User: A tyrosine on a helix, surrounded by leucines and acidic side chains, marks this site on the DUF4844 domain-containing protein of the Acinetobacter calcoaceticus/baumannii complex.

Target: MCIRDRLYTGVQNSALRMSLNQKVADAAQAFIALYQQKNEPTKAELLQVLAHGIGQIDPDTLDTEDREQVATTFESFLDIVGLESSEGILNKWVYGEEIGKLLEQDKH

Starting nanobody: EVQLVESGGGLVQAGGSLGLSCSASGLTSPPVIMGWYRQAPGKQREFVARILKFGDKDYADTVKGRFTISRDNAKNTVYLQMNSLKPEDTAVYYCSSLLRSGNRYWGQGTLVTVSS

How do they meet?

Reply: Every structure and outcome here is predicted, with no binding measurements behind it. Numbering runs sequentially along each chain, without an antibody scheme. The binder's CDR2 lies against target Glu68, Asn91 and Tyr95, while CDR1 and CDR3 follow the target from Tyr95 to Asp106. Each candidate is compared with the parent sequence, meaning the best design so far.

User: Does Gly102Ser in CDR3 improve the binder's affinity?

Reply: No, predicted affinity is steady. The glycine backbone hydrogen-bonds to target Gln105, and serine bonds to the same residue, apparently an even trade. The parent sequence stays.

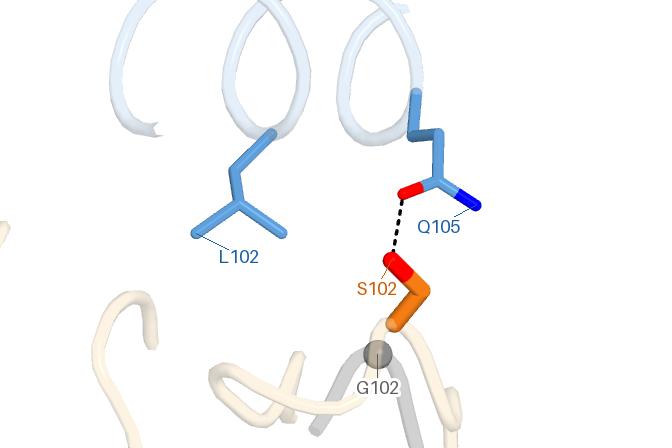
Gly102Ser, with the old residue in gray, the new in orange, and target Leu102 and Gln105 in blue. Here and below, any dashes link polar atoms that lie close in one sampled model; only those that persist from model to model count as bonds in the text.

User: Is the Phe54Gln candidate going to bind worse?

Reply: Yes, it is predicted to bind far worse. The CDR2 phenylalanine nestles among target Glu68, Ala71, Leu90, Asn91, Val94 and Tyr95. The candidate cannot be placed reliably, so its contacts are unknown, but a polar amide probably suits this largely hydrophobic pocket poorly.

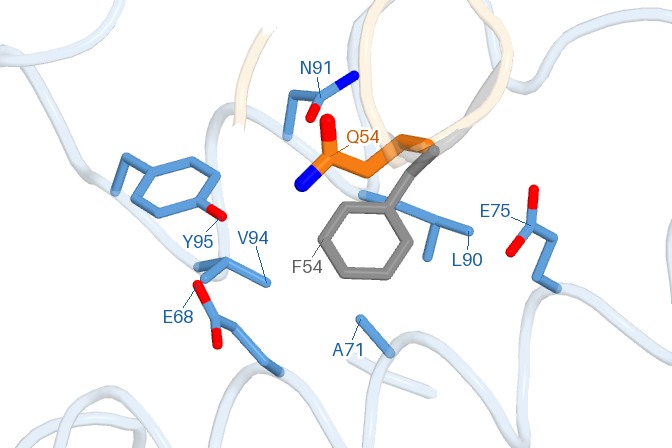
Phe54Gln laid onto the earlier design's pose, near target Ala71, Leu90, Val94 and Tyr95.

User: How does Lys53Arg compare with the parent sequence?

Reply: It outperforms it in predicted affinity and is carried forward. The contacts do not explain why. The CDR2 lysine has a salt bridge to target Glu68 and a hydrogen bond to Tyr95, whereas arginine only grazes them, and binder Gly102 loses its bond to target Gln105.

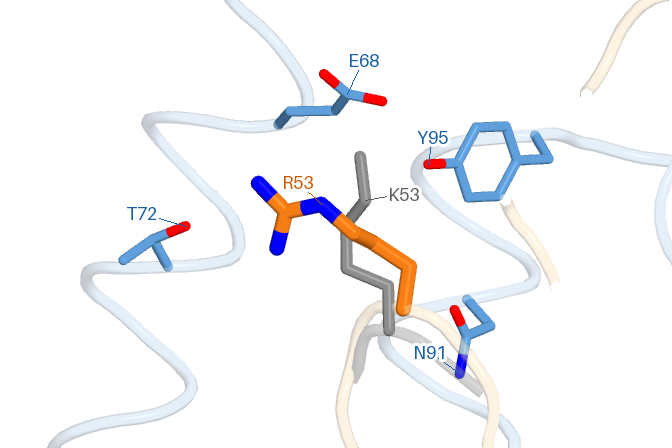
Lys53Arg beside target Glu68, Thr72, Asn91 and Tyr95.

User: Does Val32Ser/Arg100Phe improve affinity?

Reply: No, predicted affinity drops. In CDR1, valine rests against target Tyr95 and Leu102, which serine hardly reaches. In CDR3, phenylalanine keeps arginine's contact with target Tyr95 and exchanges Thr64 for Glu98 and Leu102. Losing valine's hydrophobic packing may be the cost, though the two substitutions cannot be separated.

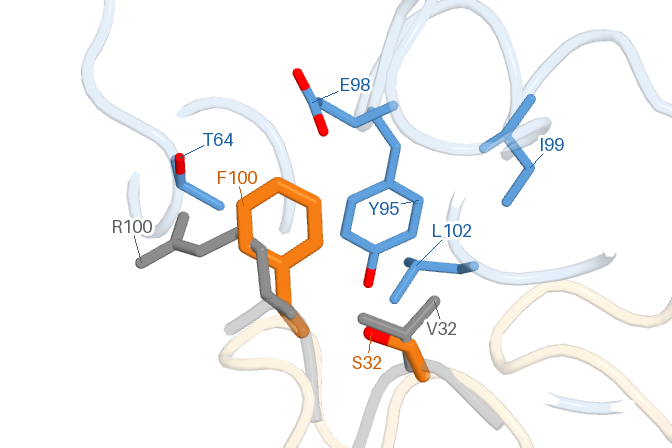
Val32Ser/Arg100Phe with target Thr64, Tyr95, Glu98 and Leu102.

User: Will Arg104Lys bind the target worse?

Reply: No, about equally in the prediction, and it is not adopted. Lysine at this CDR3 position drops a hydrogen bond to the backbone of target Gln105 but keeps the salt bridge and backbone bond to Asp106. Either positive side chain seems adequate.

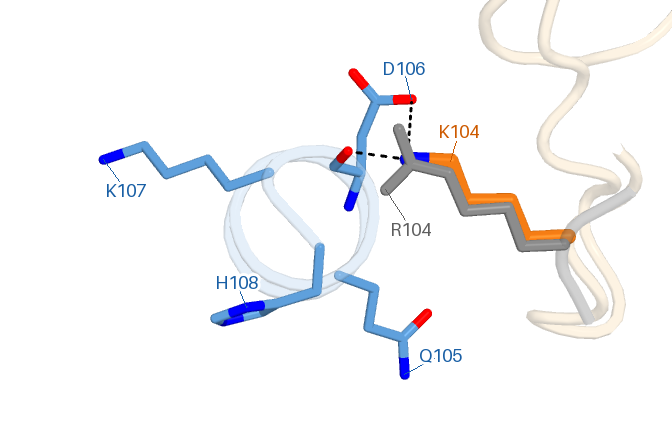
Arg104Lys near target Gln105, Asp106 and Lys107.

User: Where does Ile33Asn/Leu52Ile stand against the parent sequence?

Reply: It falls far short in computed affinity. Binder Ile33 touches target Leu102, Leu103 and Asp106, while asparagine offers just a hydrogen bond to Asp106. Binder Leu52 covers target Asn91, Ile99 and Leu103, while isoleucine reaches only Leu103. Both substitutions thin the hydrophobic packing, so either could be responsible.

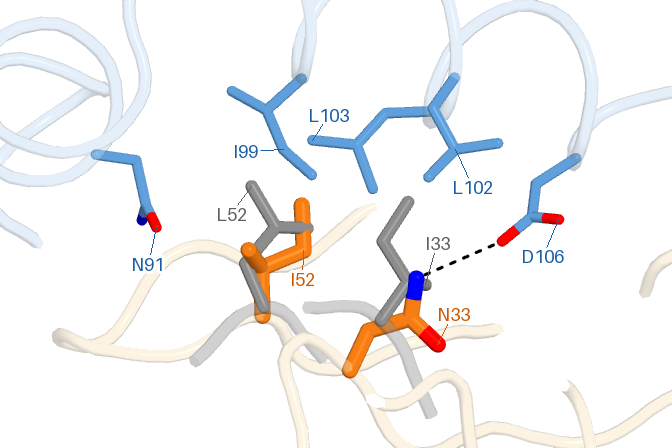
Ile33Asn/Leu52Ile with target Ile99, Leu102, Leu103 and Asp106.

User: Does Gly55Arg raise affinity?

Reply: Yes, predicted affinity improves. The CDR2 glycine scarcely meets the target, but arginine lies along target Glu75 and Leu78 and forms salt bridges with Glu75 and Asp79. Its charge probably takes advantage of an unused acidic patch. It joins Lys53Arg in the parent sequence.

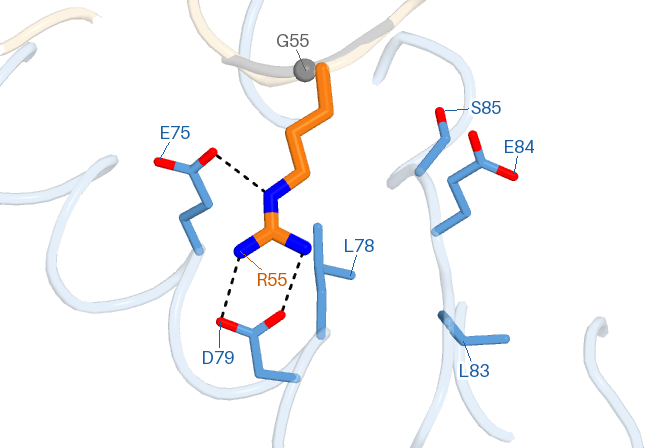
Gly55Arg beside target Glu75, Leu78 and Asp79.

User: Is Ile33Trp/Arg53Phe going to bind worse?

Reply: Yes, far worse, as modelled. Tryptophan retains only target Leu103 from isoleucine's contacts, and binder Tyr37 loses its hydrogen bond to target Asp106. Binder Arg53, which in the current parent sequence forms a salt bridge with target Glu68, gives way to a ring making little contact. Excess bulk, lost charge or both may matter.

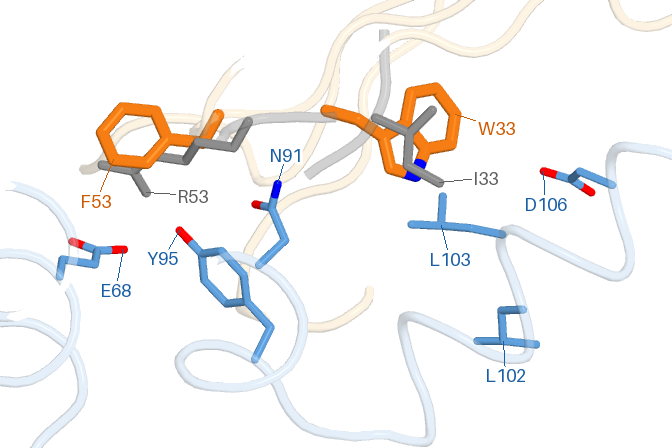
Ile33Trp/Arg53Phe with target Glu68, Tyr95, Leu103 and Asp106.

User: How does Arg100Thr compare in affinity?

Reply: It closely matches the parent sequence in the prediction and is not kept. Arginine here touches target Thr64 and Tyr95 and pairs with Glu68. Threonine holds only the Tyr95 contact, while binder Leu98 regains target Gln105, suggesting that this salt bridge is dispensable.

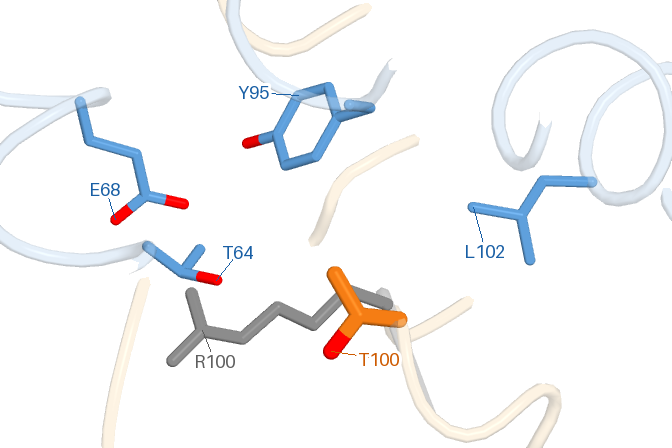
Arg100Thr near target Thr64, Glu68 and Tyr95.

User: Does Val32Tyr strengthen binding?

Reply: No, computed affinity drops. Tyrosine meets target Tyr95 and Leu102 just as valine does, but binder Arg100 loses its contact with target Tyr95. The larger ring may be crowding its neighbours.

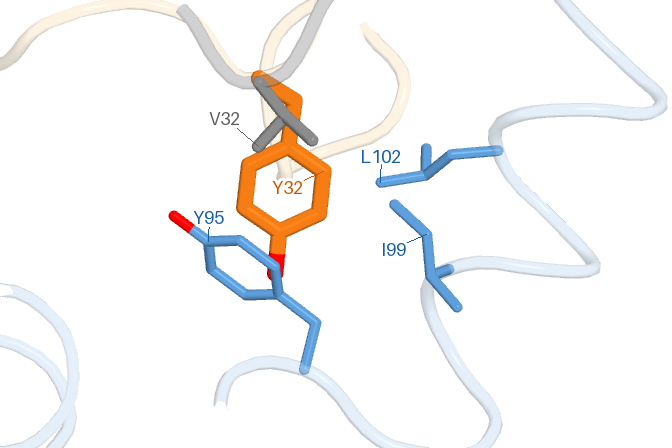
Val32Tyr against target Tyr95, Ile99 and Leu102.

User: Will the Phe54Ile candidate bind worse?

Reply: Yes, it is expected to bind far worse. Isoleucine still contacts target Glu68, Ala71, Leu90 and Asn91 and adds Glu75, but misses Val94 and Tyr95. Despite new backbone hydrogen bonds, a short branched side chain seems unable to replace the ring's reach.

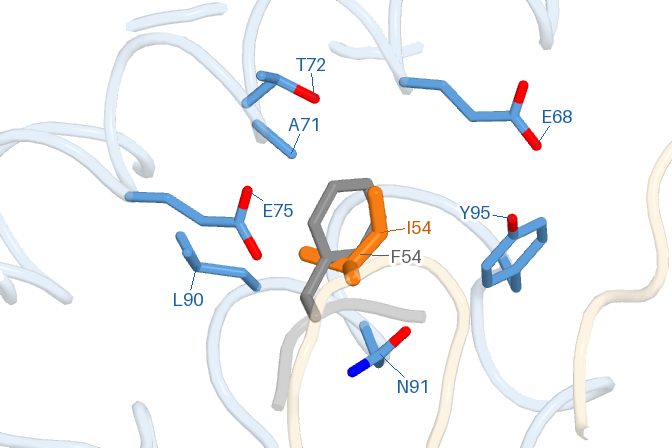
Phe54Ile among target Glu68, Ala71, Leu90 and Tyr95.

User: How does Arg100Ala fare against the parent sequence?

Reply: Their predicted affinities are close, so the parent sequence stays. Alanine gives up target Thr64, Glu68 and Tyr95 and merely brushes Leu102, while binder Leu98 again picks up target Gln105. Arginine appears to add little net benefit here.

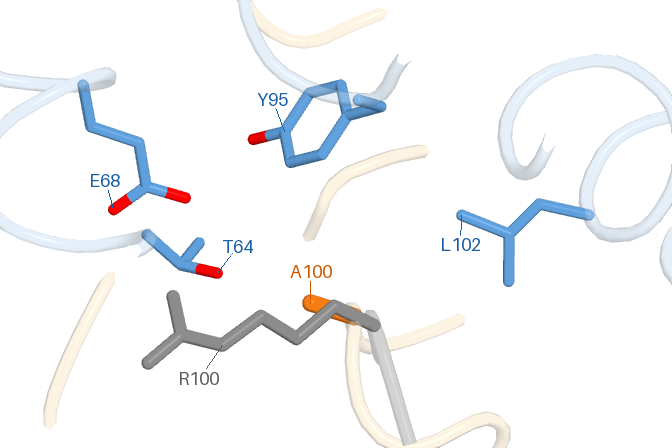
Arg100Ala with target Thr64, Glu68, Tyr95 and Leu102.

User: Does Arg53Tyr/Arg100Leu improve affinity?

Reply: Yes, modelled affinity improves, and both substitutions enter the parent sequence. The arginines' salt bridges to target Glu68 disappear. Instead, tyrosine leans on target Tyr95, and leucine on Tyr95 and Glu98. Uncharged packing around that ring may be worth more than the ion pairs, but neither substitution can be credited alone.

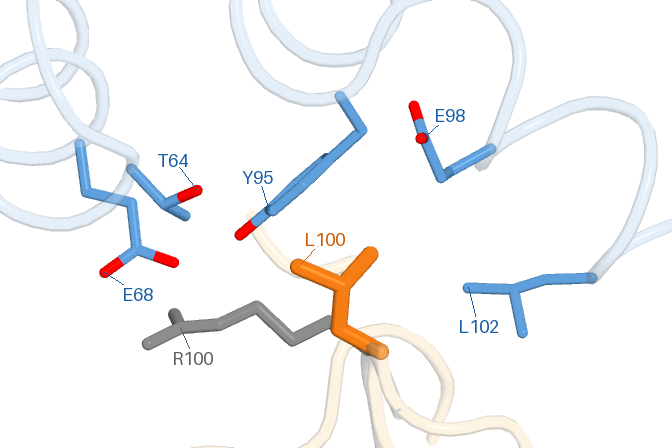
The Arg100Leu substitution near target Glu68, Tyr95 and Glu98.

User: Is Arg55Gly going to weaken binding?

Reply: Yes, predicted binding is worse. Returning to glycine removes the salt bridges to target Glu75 and Asp79 and the contact with Ser85. This supports the inference that reaching the acidic patch helps.

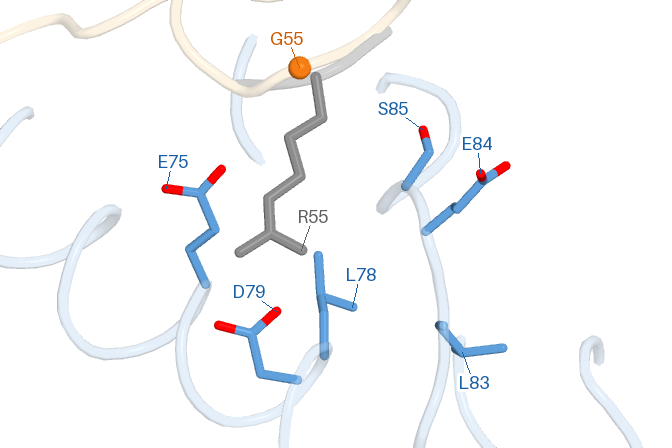
Arg55Gly beside target Glu75, Asp79 and Ser85.

User: How does Phe54Asn compare with the parent sequence?

Reply: It falls far short in predicted affinity. Asparagine hydrogen-bonds to target Asn91 but provides none of the ring's packing against Ala71, Leu90, Val94 and Tyr95. A polar bond apparently cannot make up for a vacated pocket.

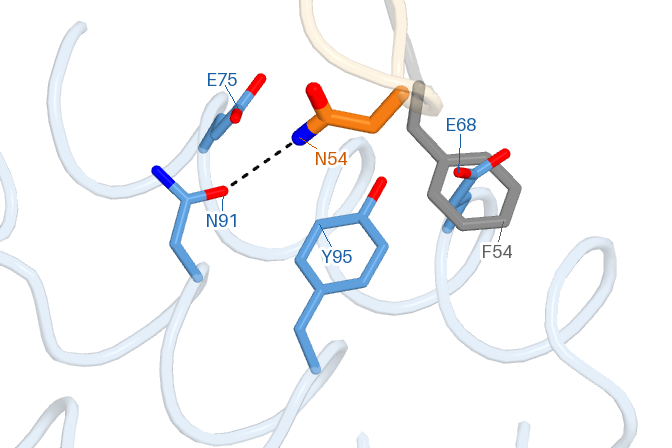
Phe54Asn, with the old binder laid onto the new pose, near target Glu68, Glu75, Asn91 and Tyr95.

User: Does Val32Tyr/Phe54Leu increase affinity?

Reply: No, computed affinity drops sharply. Tyrosine spreads beyond valine's contacts to target Asn91, Ile99 and Leu103, while leucine keeps only Ala71, Leu90 and Val94 from the ring's pocket. Val32Tyr alone is unfavorable in an earlier parent sequence, and losing the aromatic ring plausibly adds to that.

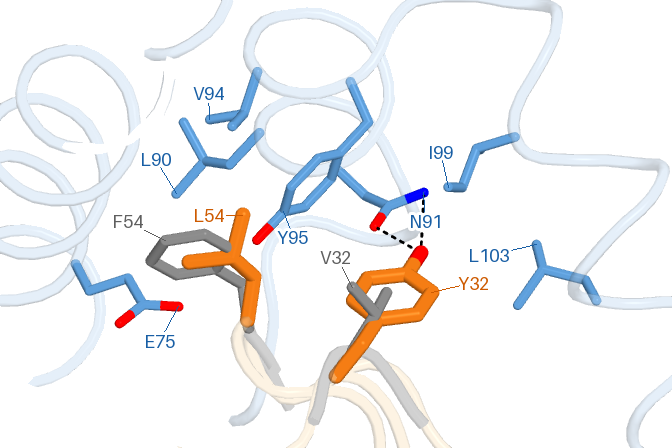
Val32Tyr/Phe54Leu with target Leu90, Asn91, Val94 and Tyr95.

User: Will Val32Trp bind the target worse?

Reply: Yes, far worse by prediction. Tryptophan adds target Ile99 to valine's contacts, but binder Ile33, Leu98 and Leu100 lose touch with target Leu102, Gln105 and Glu98, respectively. Bulk here probably disturbs the fit of the surrounding loops.

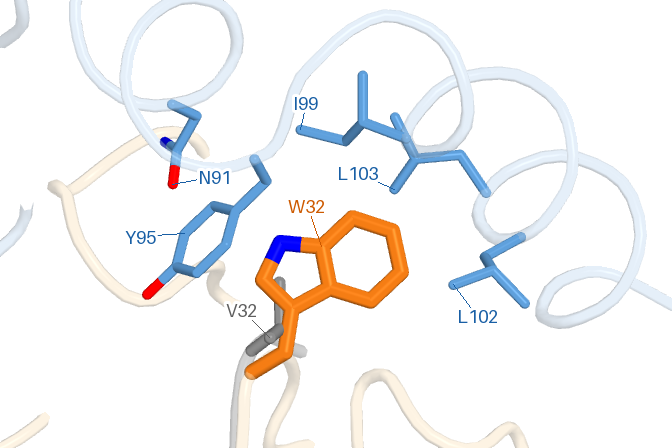
Val32Trp against target Tyr95, Ile99 and Leu102.

User: Where does Arg55Asp stand in affinity?

Reply: It is predicted to fall short of the parent sequence. Aspartate forfeits the salt bridges to target Glu75 and Asp79 and puts a negative charge near Glu75, where repulsion is likely.

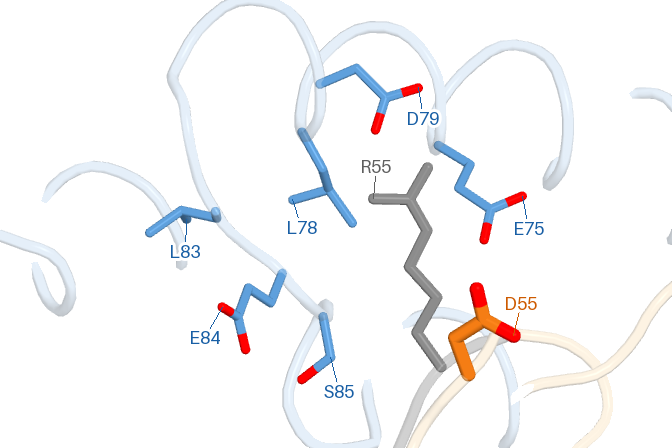
Arg55Asp near target Glu75, Leu78 and Asp79.

User: Does Phe54Tyr improve affinity?

Reply: No, predicted affinity is steady, and phenylalanine stays. Tyrosine loses contact with target Glu68 and Glu75 but preserves the packing against Ala71, Leu90, Val94 and Tyr95, and its backbone still bonds to Asn91. The shared aromatic ring seems to be what counts.

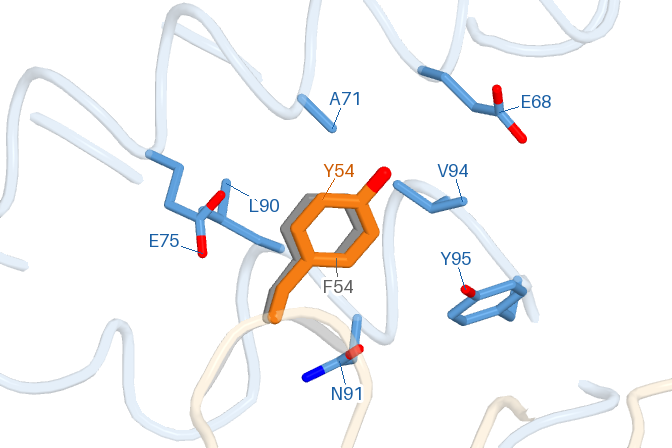
Phe54Tyr among target Ala71, Leu90, Asn91, Val94 and Tyr95.

User: Which design is best overall?

Reply: The one carrying Lys53Tyr/Gly55Arg/Arg100Leu, which is predicted to bind far better than the starting nanobody and has a confidently modelled interface.

Final sequence: EVQLVESGGGLVQAGGSLGLSCSASGLTSPPVIMGWYRQAPGKQREFVARILYFRDKDYADTVKGRFTISRDNAKNTVYLQMNSLKPEDTAVYYCSSLLLSGNRYWGQGTLVTVSS

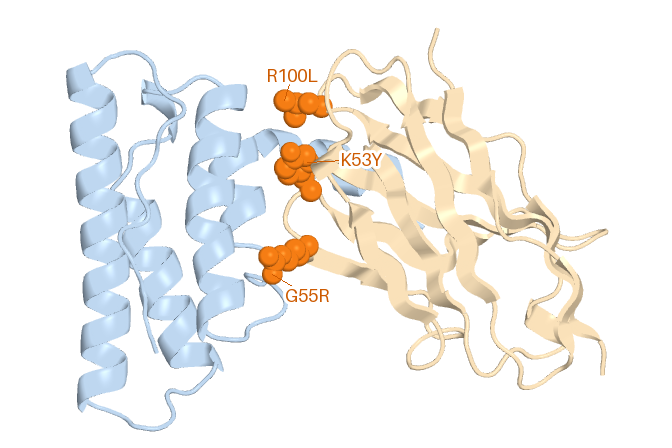
The final complex, with the target in pale blue, the binder in pale orange and the side chains of Lys53Tyr/Gly55Arg/Arg100Leu as orange spheres.

User: What does this target want from a binder?

Reply: The predictions favor phenylalanine or tyrosine at binder position 54, filling the pocket of target Ala71, Leu90, Val94 and Tyr95. Next to it, they favor arginine at 55, facing target Glu75 and Asp79. Binder Tyr53 and Leu100 are favored as a pair around target Tyr95, although position 100 also tolerates threonine or alanine.

Along the target's stretch from Tyr95 to Leu103, the favored design keeps the modest hydrophobic side chains of binder Val32, Ile33 and Leu52, though the evidence for the last two comes only from paired substitutions. Arginine or lysine at binder position 104 serves target Asp106, and position 102 accepts glycine or serine.

On the binder, the predictions argue against polar amides or aliphatic side chains at 54, glycine or a negative charge at 55, and large rings at 32, where extra bulk appears to cost the neighbours their contacts.